# A nanobody on the helical face of a DUF1492 protein

The surface covered by this nanobody was a largely helical face of a DUF1492 domain-containing protein from Lachnoanaerobaculum, where nonpolar side chains lay among charged ones. All structures were computed, and every effect on binding was inferred from those models rather than measured.

Target sequence: MNSAKAELMEVRRLCLKIYQLTREKEALLGITKKTSSNERVQTSAGNGGIEAVVVERERIQKNIDKTVSLYMNKRQQIIDRIHRTDKEAYIQVLYKRYIEGKKYEEMKREMHYEVSYLKKLHGKALNAYTNVMDKE

Starting nanobody: EVQLVESGGGLVQPGGSLRLSCTASGMTFLILPIGWYRQAPGNQRELAATILFDGQKPYADSVKGRFTISRDKNTVYLQMNSLKPEDTAVYYCHLLLITSSGSSRSYWGQGTQVTVSS

Co-folded model of the target and the binder:
């Protein structure tokens, strides 16, 4: 994998991590409500376990906030580098692809290019991005 | 202030369809995920479907192939087909917002009831 492409894909990894942590945090709330409504003695949280659920949700929230900070820093770095490729066509292809998450068919409709041309343009844009990375 | 307005819930027979919508307003900051959670009485609140800020659309295994999430500007839709009694729940629109200070906040809609019953 091109090192520029690997960097650009890191944003996706951070997005998925934020999403998974959010799911884990919200699942803890459902456990407390389920055991309260059906049978109090079956919950791992028990009667005194509400405080443990609150503590664990807060621990997960701290991890979410840390991951969001990493995402925002990486996203801004990538956006700055995309703009330094300094050619409008490169900026548009990379931004739509990696910041907006658009697939080639969506880009075809918006940019009015055939997919085969977009793939060639994308390759040239990645080379320009790599040059920006190397000069930093 | 961020506001979420949900609509589209109701009572439907098994095998039926519903389309939920959620319109977000008052936002000046970057939204990360926006989507739908659901919660039946006595159960965990679980993700049904979401759209991530990179366009990925995770679905719960229990709804894959039956539910479709989509977005048009500030409105997110959940098309629910082939509904089953186990889909009965309150459905909540959810978004995660990054503030200008770099912190994150969750916003929830009021919830809309979906009841699948003969």
């Amino acid at each position: 994998m091109n090192s520029a492409k690997a960097e650009l894909m890191e944003v996706r990894r951070l997005c998925l991590k934020i999403y998974q942590l959010t799911r884990e945090k919200e699942a803890l709330l459902g456990i407390t409500k389920k055991t309260s409504s059906n049978e109090r003695v079956q919950t791992s949280a028990g009667n005194g376990g509400i405080e443990a659920v609150v503590v664990e949700r807060e621990r997960i929230q701290k991890n979410i906030d840390k991951t969001v900070s990493l995402y925002m820093n990486k996203r801004q770095q990538i956006i700055d580098r995309i703009h330094r490729t300094d050619k409008e066509a490169y900026i548009q292809v990379l931004y739509k692809r990696y910041i907006e998450g658009k697939k080639y068919e969506e880009m075809k409709r918006e940019m009015h290019y055939e997919v085969s041309y977009l793939k060639k343009l994308h390759g040239k844009a990645l080379n320009a991005y790599t040059n920006v990375m190397d000069k930093e | 202030e961020v506001q979420l307005v949900e609509s589209g819930g109701g009572l439907v027979q098994p095998g039926g369809s519903l389309r939920l919508s959620c319109t977000a307003s008052g936002m000046t900051f970057l939204i990360l995920p926006i989507g739908w959670y659901r919660q039946a009485p006595g159960n965990q609140r679980e993700l049904a479907a979401t759209i991530l800020f990179d366009g990925q659309k995770p679905y719960a295994d229990s709804v894959k192939g039956r539910f479709t999430i989509s977005r048009d500007k500030n409105t997110v839709y959940l098309q629910m087909n082939s509904l089953k009694p186990e889909d009965t729940a309150v459905y909540y629109c959810h978004l995660l917002l990054i503030t200008s200070s770099g912190s994150s906040r969750s916003y929830w809609g009021q919830g809309t009831q979906v009841t699948v019953s003969s």

Numbering runs sequentially along each chain, not by an antibody scheme. Each step mutated the parent, meaning the best binder so far.

## 1. L30→I, P33→F, Q56→R, R105→K

Carrying these four mutations, the binder was predicted to attach far more firmly. In CDR1, L30 had only grazed the target, whereas I30 packed against its M72 and R75. P33 had made no steady contact, but F33 lay against target I18, Y19 and T22, a patch suited to a nonpolar ring. In CDR2, R56 added a hydrogen bond to the backbone of target R12. Position 105 made no steady contact in either form.

Binder L32 also gained target C15 and I18, while S104 lost its hydrogen bonds to target Q61 and D65. Broader nonpolar packing probably helped, although no mutation could be credited alone. All four were carried forward.

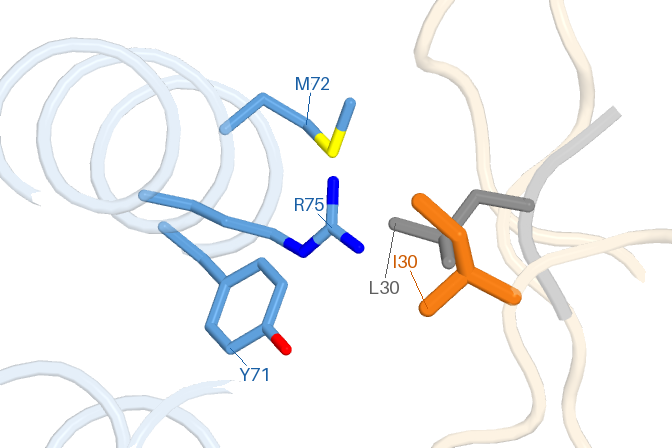
L30→I beside target Y71, M72 and R75, with the old side chain gray, the new one orange and target residues blue. Each close-up shows one of several predicted models, with close polar atoms joined by dashes; the text counts only contacts that most of the models share.

## 2. I30→T, T50→A, F53→L, R56→K

Predicted affinity for this set was severely compromised. The pose shifted, T30 lost target M72 and R75, and A50 lost target Y19. F53 had covered target V11, R12, C15 and G101, but L53 lay against Y71 and R75 instead. K56 gave up the backbone hydrogen bond and placed its positive charge near target R12, a likely repulsion. The parent was kept.

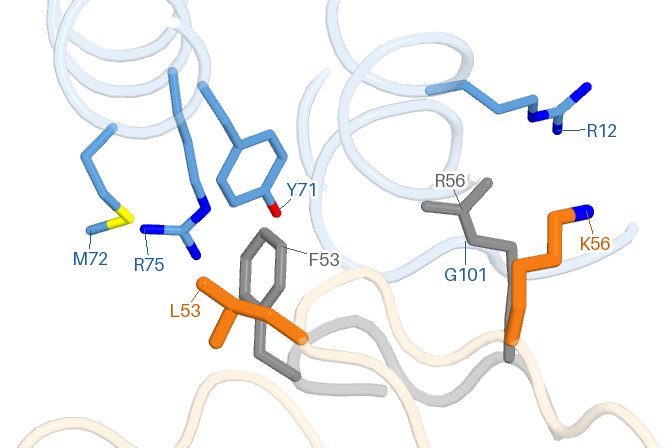
F53→L and R56→K near target R12, Y71, R75 and G101, with the old binder laid onto the new pose.

## 3. S104→Y

Against the parent, S104→Y was predicted to be weaker. The CDR3 serine had only brushed the target, while tyrosine hydrogen-bonded to its Q61 and D65 and packed against I64, D65 and V68. These added contacts did not explain the decline, and serine stayed.

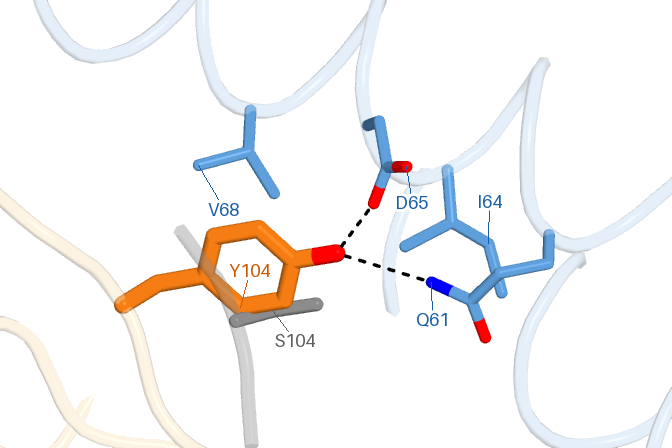
S104→Y beside target Q61, I64, D65 and V68.

## 4. I30→L, L32→F, F33→Y, L96→I

These mutations produced much looser predicted binding than the parent's. The variant could not be placed reliably, so its contacts were unknown. Three changes altered the CDR1 residues that packed on the target, including L32 against its C15, I18 and Y71, whereas L96 in CDR3 had hardly touched it. Disturbed CDR1 packing was a plausible cause, and the set was dropped.

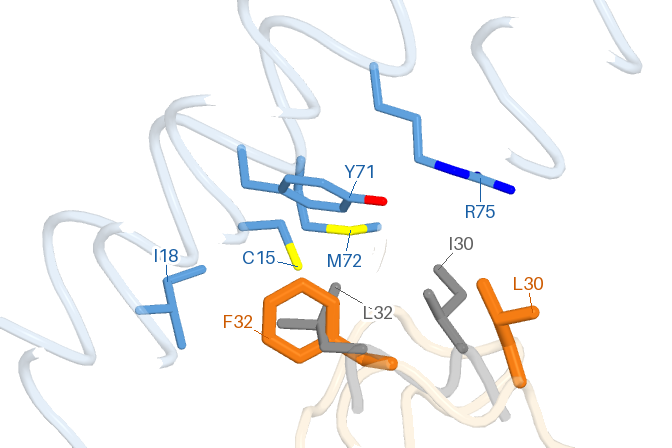
I30→L and L32→F near target C15, I18, Y71, M72 and R75, with the variant laid onto the parent's pose.

## 5. L52→F

The L52→F variant was judged far worse in predicted binding. Leucine had packed on target Y19. Phenylalanine reached C15 and L16 as well, but the pose shifted, suggesting that the ring could not fit without displacing the binder. Leucine was retained.

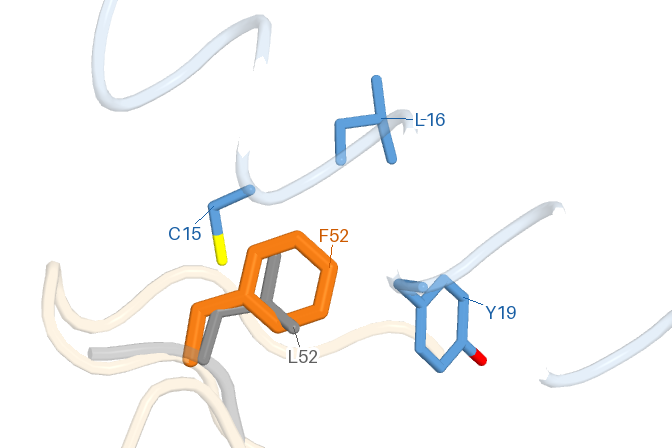
L52→F beside target C15, L16 and Y19.

## 6. L32→Y, F33→L, D54→N, R56→Q

With these mutations, the binder was expected to attach far less firmly. In a shifted pose, neither Y32 nor L33 held a steady contact, and I30 left target M72 and R75. Q56 still touched target R12 but lost the hydrogen bond. N54 moved from target R12 to C15 and made a backbone hydrogen bond with target G101, apparently too little compensation. The parent stood.

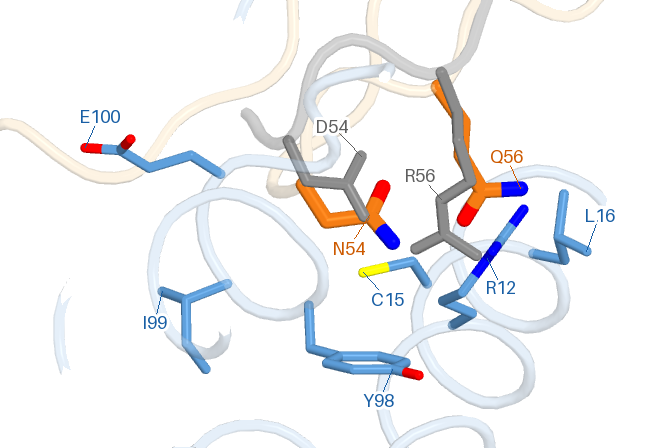
D54→N and R56→Q near target R12, C15 and L16, with the old binder laid onto the new pose.

## 7. I30→F, F33→Y, F53→Y, S103→M

Modelled affinity for this combination was greatly reduced. The binder adopted a different pose, with F30 on target T22, Y33 on target M72, and Y53 hydrogen-bonded to target D65. M103, replacing a serine without steady contacts, took over target R12 and G101 from position 53. The new contacts thus came at the expense of the old arrangement, and none of the mutations was kept.

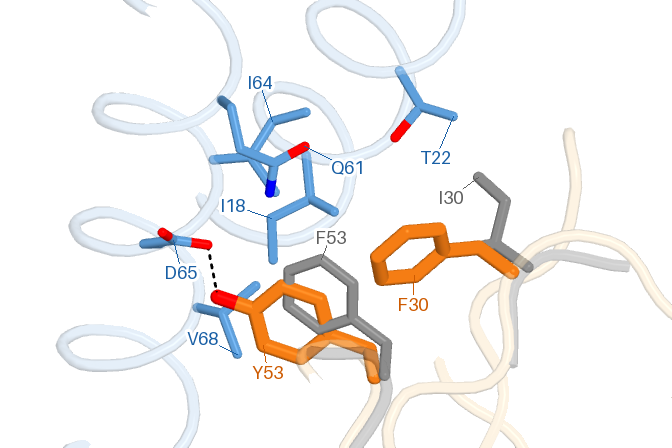
F53→Y and I30→F near target T22, I64, D65 and V68, with the old binder laid onto the new pose.

## 8. P58→F

Beside the parent, P58→F was computed to be stronger. Proline had touched only target Y19, while phenylalanine covered both L16 and Y19. Its CDR2 neighbours also gained contacts: T50 hydrogen-bonded to target Y19, and L52 reached target C15 and L16. The ring probably extended a nonpolar cluster around the target's tyrosine. This variant became the parent.

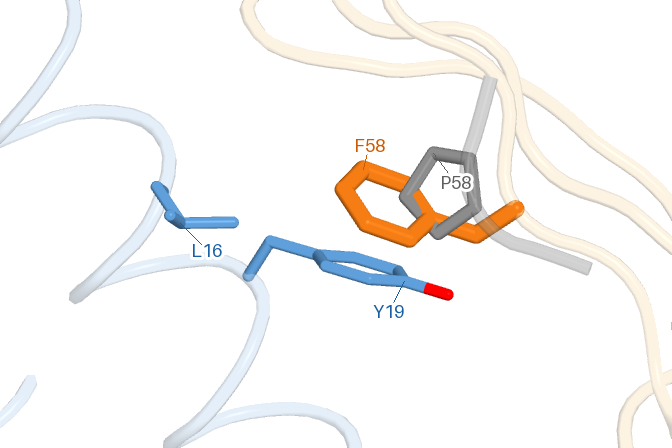
P58→F beside target L16 and Y19.

## 9. L32→Y, F53→A, D54→L, S104→L

In the prediction, this set produced far looser binding. No dependable pose emerged. Alanine removed the ring that had covered target V11, R12, C15, E100 and G101, while L54 removed an acidic group beside target R12. Either could have mattered, as could the larger side chains at 32 and 104. The set was discarded.

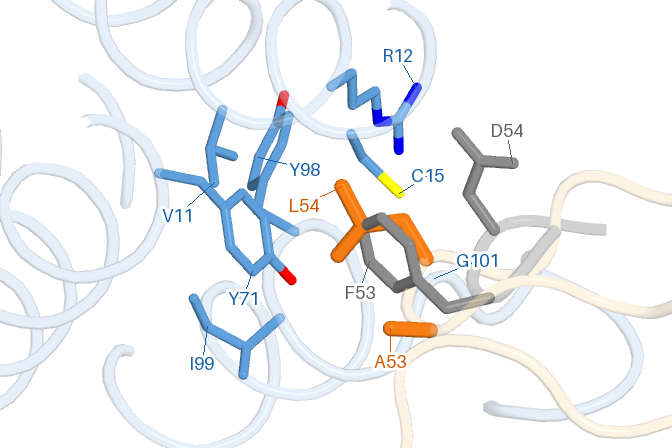
F53→A and D54→L near target V11, R12, C15 and G101.

## 10. I30→Q, T50→V, D54→E, G102→I

This variant's predicted binding was judged worse. Q30 traded packing on target M72 and R75 for hydrogen bonds to Y71 and R75. V50 still packed on target Y19 but lacked the hydroxyl to bond with it. E54 touched target R12 and G101, binder R56 moved its packing from R12 to L16, and I102 only skimmed the surface. The costs could not be separated, and the parent remained.

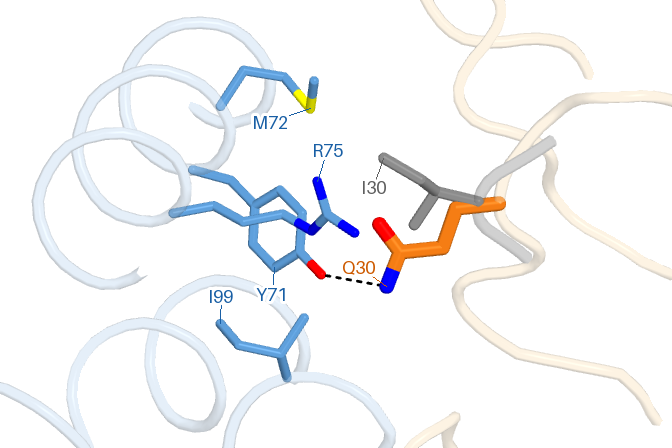
I30→Q beside target Y71, M72, R75 and I99.

## 11. F53→N

Carrying F53→N, the binder was predicted to hold on far less firmly. Asparagine kept none of the ring's contacts, from target V11, R12 and C15 to the loop at G101, and the pose shifted. This single change suggested that a broad nonpolar side chain anchored CDR2 here. Phenylalanine stayed.

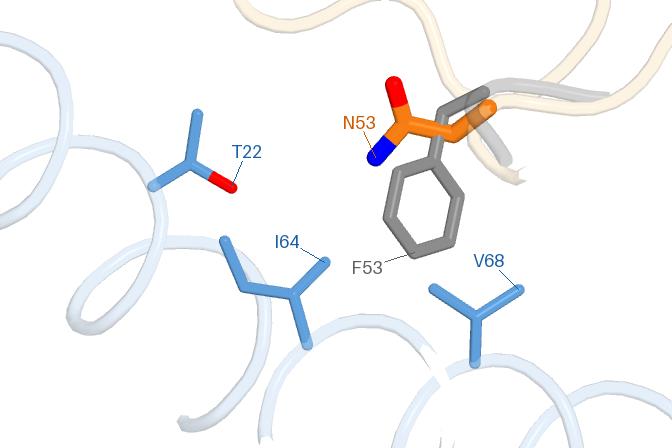
F53→N with target T22, I64 and V68, and the old binder laid onto the new pose.

## 12. L52→I

Predicted affinity for L52→I was compromised. Leucine had packed on target C15, L16 and Y19, but isoleucine scarcely reached Y19, and binder R56 lost its packing on target R12. Isoleucine has the same size but branches nearer the backbone. Together with step 5, this implied that the site selected for shape as well as nonpolar character. Leucine was kept.

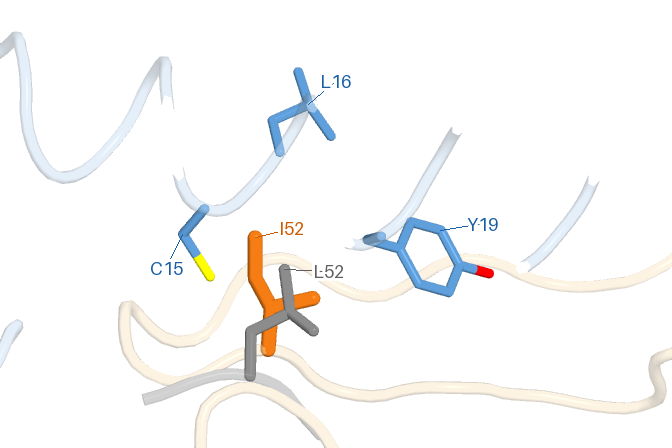
L52→I beside target C15, L16 and Y19.

## 13. F33→S, L52→G, F53→E, I98→F

Relative to the parent, this set was modelled as far weaker. Its position on the target was uncertain. Three nonpolar contact residues became small or charged, and a ring replaced I98, which had packed on target V68, Y71 and M72. Lost nonpolar surface was a likely cause, and the set was rejected.

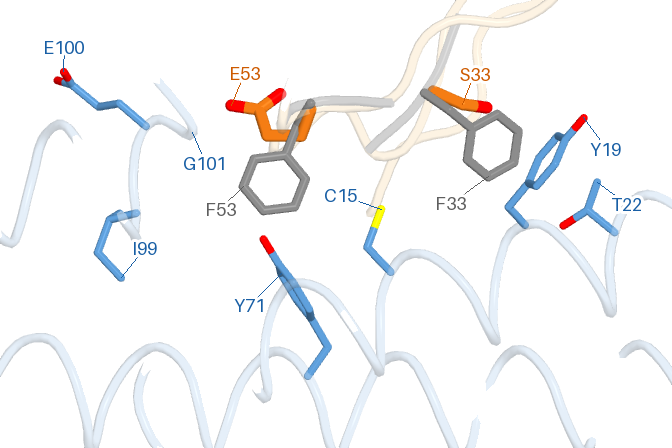
F53→E and F33→S near target C15, Y19, T22 and E100, with the variant laid onto the parent's pose.

## 14. F33→Y

F33→Y produced much looser computed binding. Phenylalanine had packed on target I18, Y19 and T22, whereas tyrosine, in a different pose, merely grazed target M72. The site probably lacked room or a polar partner for the added hydroxyl. This mutation might also have contributed to steps 4 and 7. Phenylalanine was retained.

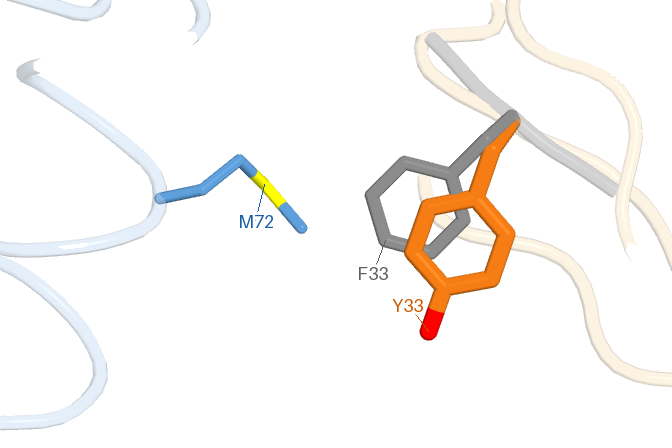
F33→Y near target M72, with the old binder laid onto the new pose.

## 15. G102→K

The G102→K variant was judged about equivalent in predicted binding. Glycine had lightly touched target V68 and M72, and lysine packed on M72. This part of CDR3 seemed to tolerate a long side chain without profiting from it, so the parent was unchanged.

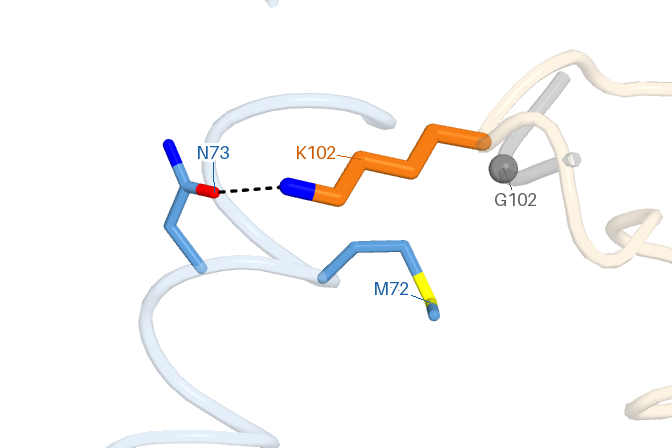
G102→K beside target M72 and N73.

## 16. L32→V, F53→K, D54→N, G102→S

Bearing these mutations, the binder was expected to attach much less firmly. The pose changed, leaving V32, K53 and N54 without steady contacts and S102 just brushing target R12, C15 and G101. Loss of the ring at 53 was a plausible contributor, as in step 11. The set was not kept.

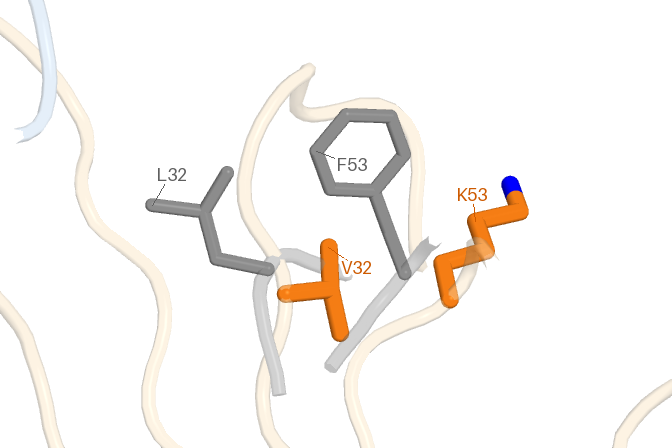
F53→K and L32→V, with the old binder laid onto the new pose and no target residue drawn.

## 17. S104→A

Predicted affinity for S104→A was essentially unaltered. Both residues packed on target V68, so the serine hydroxyl appeared dispensable. The parent was retained.

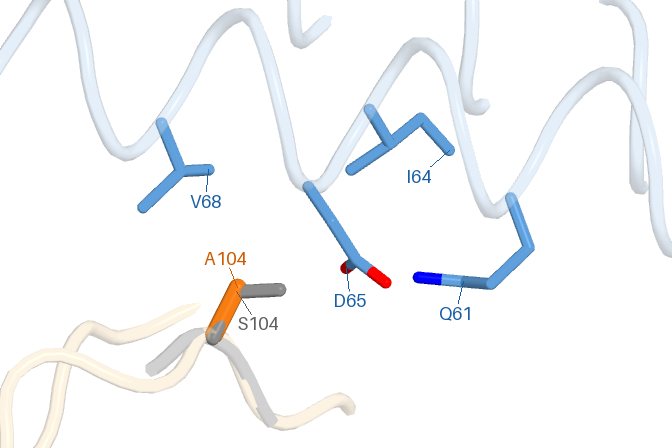
S104→A beside target Q61, I64, D65 and V68.

## What the target favored

The best design combined L30→I, P33→F, Q56→R and R105→K with P58→F. It had a confidently modelled interface and was predicted to bind far better than the starting nanobody.

Final nanobody: EVQLVESGGGLVQPGGSLRLSCTASGMTFIILFIGWYRQAPGNQRELAATILFDGRKFYADSVKGRFTISRDKNTVYLQMNSLKPEDTAVYYCHLLLITSSGSSKSYWGQGTQVTVSS

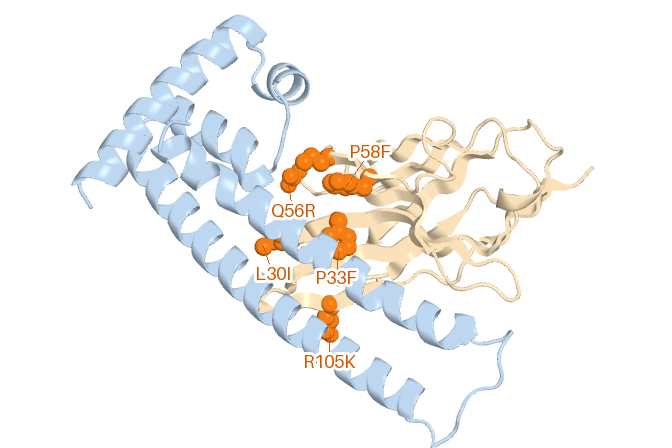
The final complex, with the target pale blue, the binder pale orange and side chains that differ from the start as orange spheres.

The predictions favored closely fitted nonpolar side chains along the target helix from V11 to T22. Single mutations supported phenylalanine at binder position 33 against target I18, Y19 and T22, at 53 between target C15 and the G101 loop, and at 58 against target L16 and Y19. They also supported leucine at 52.

Other features were varied only in groups and were less certain. Binder I30, L32 and I98 supplied aliphatic packing around target Y71 and M72. Binder T50 hydrogen-bonded to target Y19, while D54 and R56 met target R12, the arginine bonding to its backbone.

The predictions argued against a hydroxyl on the ring at binder position 33, a small polar residue at 53, a ring or early branching at 52, and tyrosine at 104, where a small residue sufficed. Extra contacts alone did not ensure better predicted binding: the favored changes added packing while preserving the pose.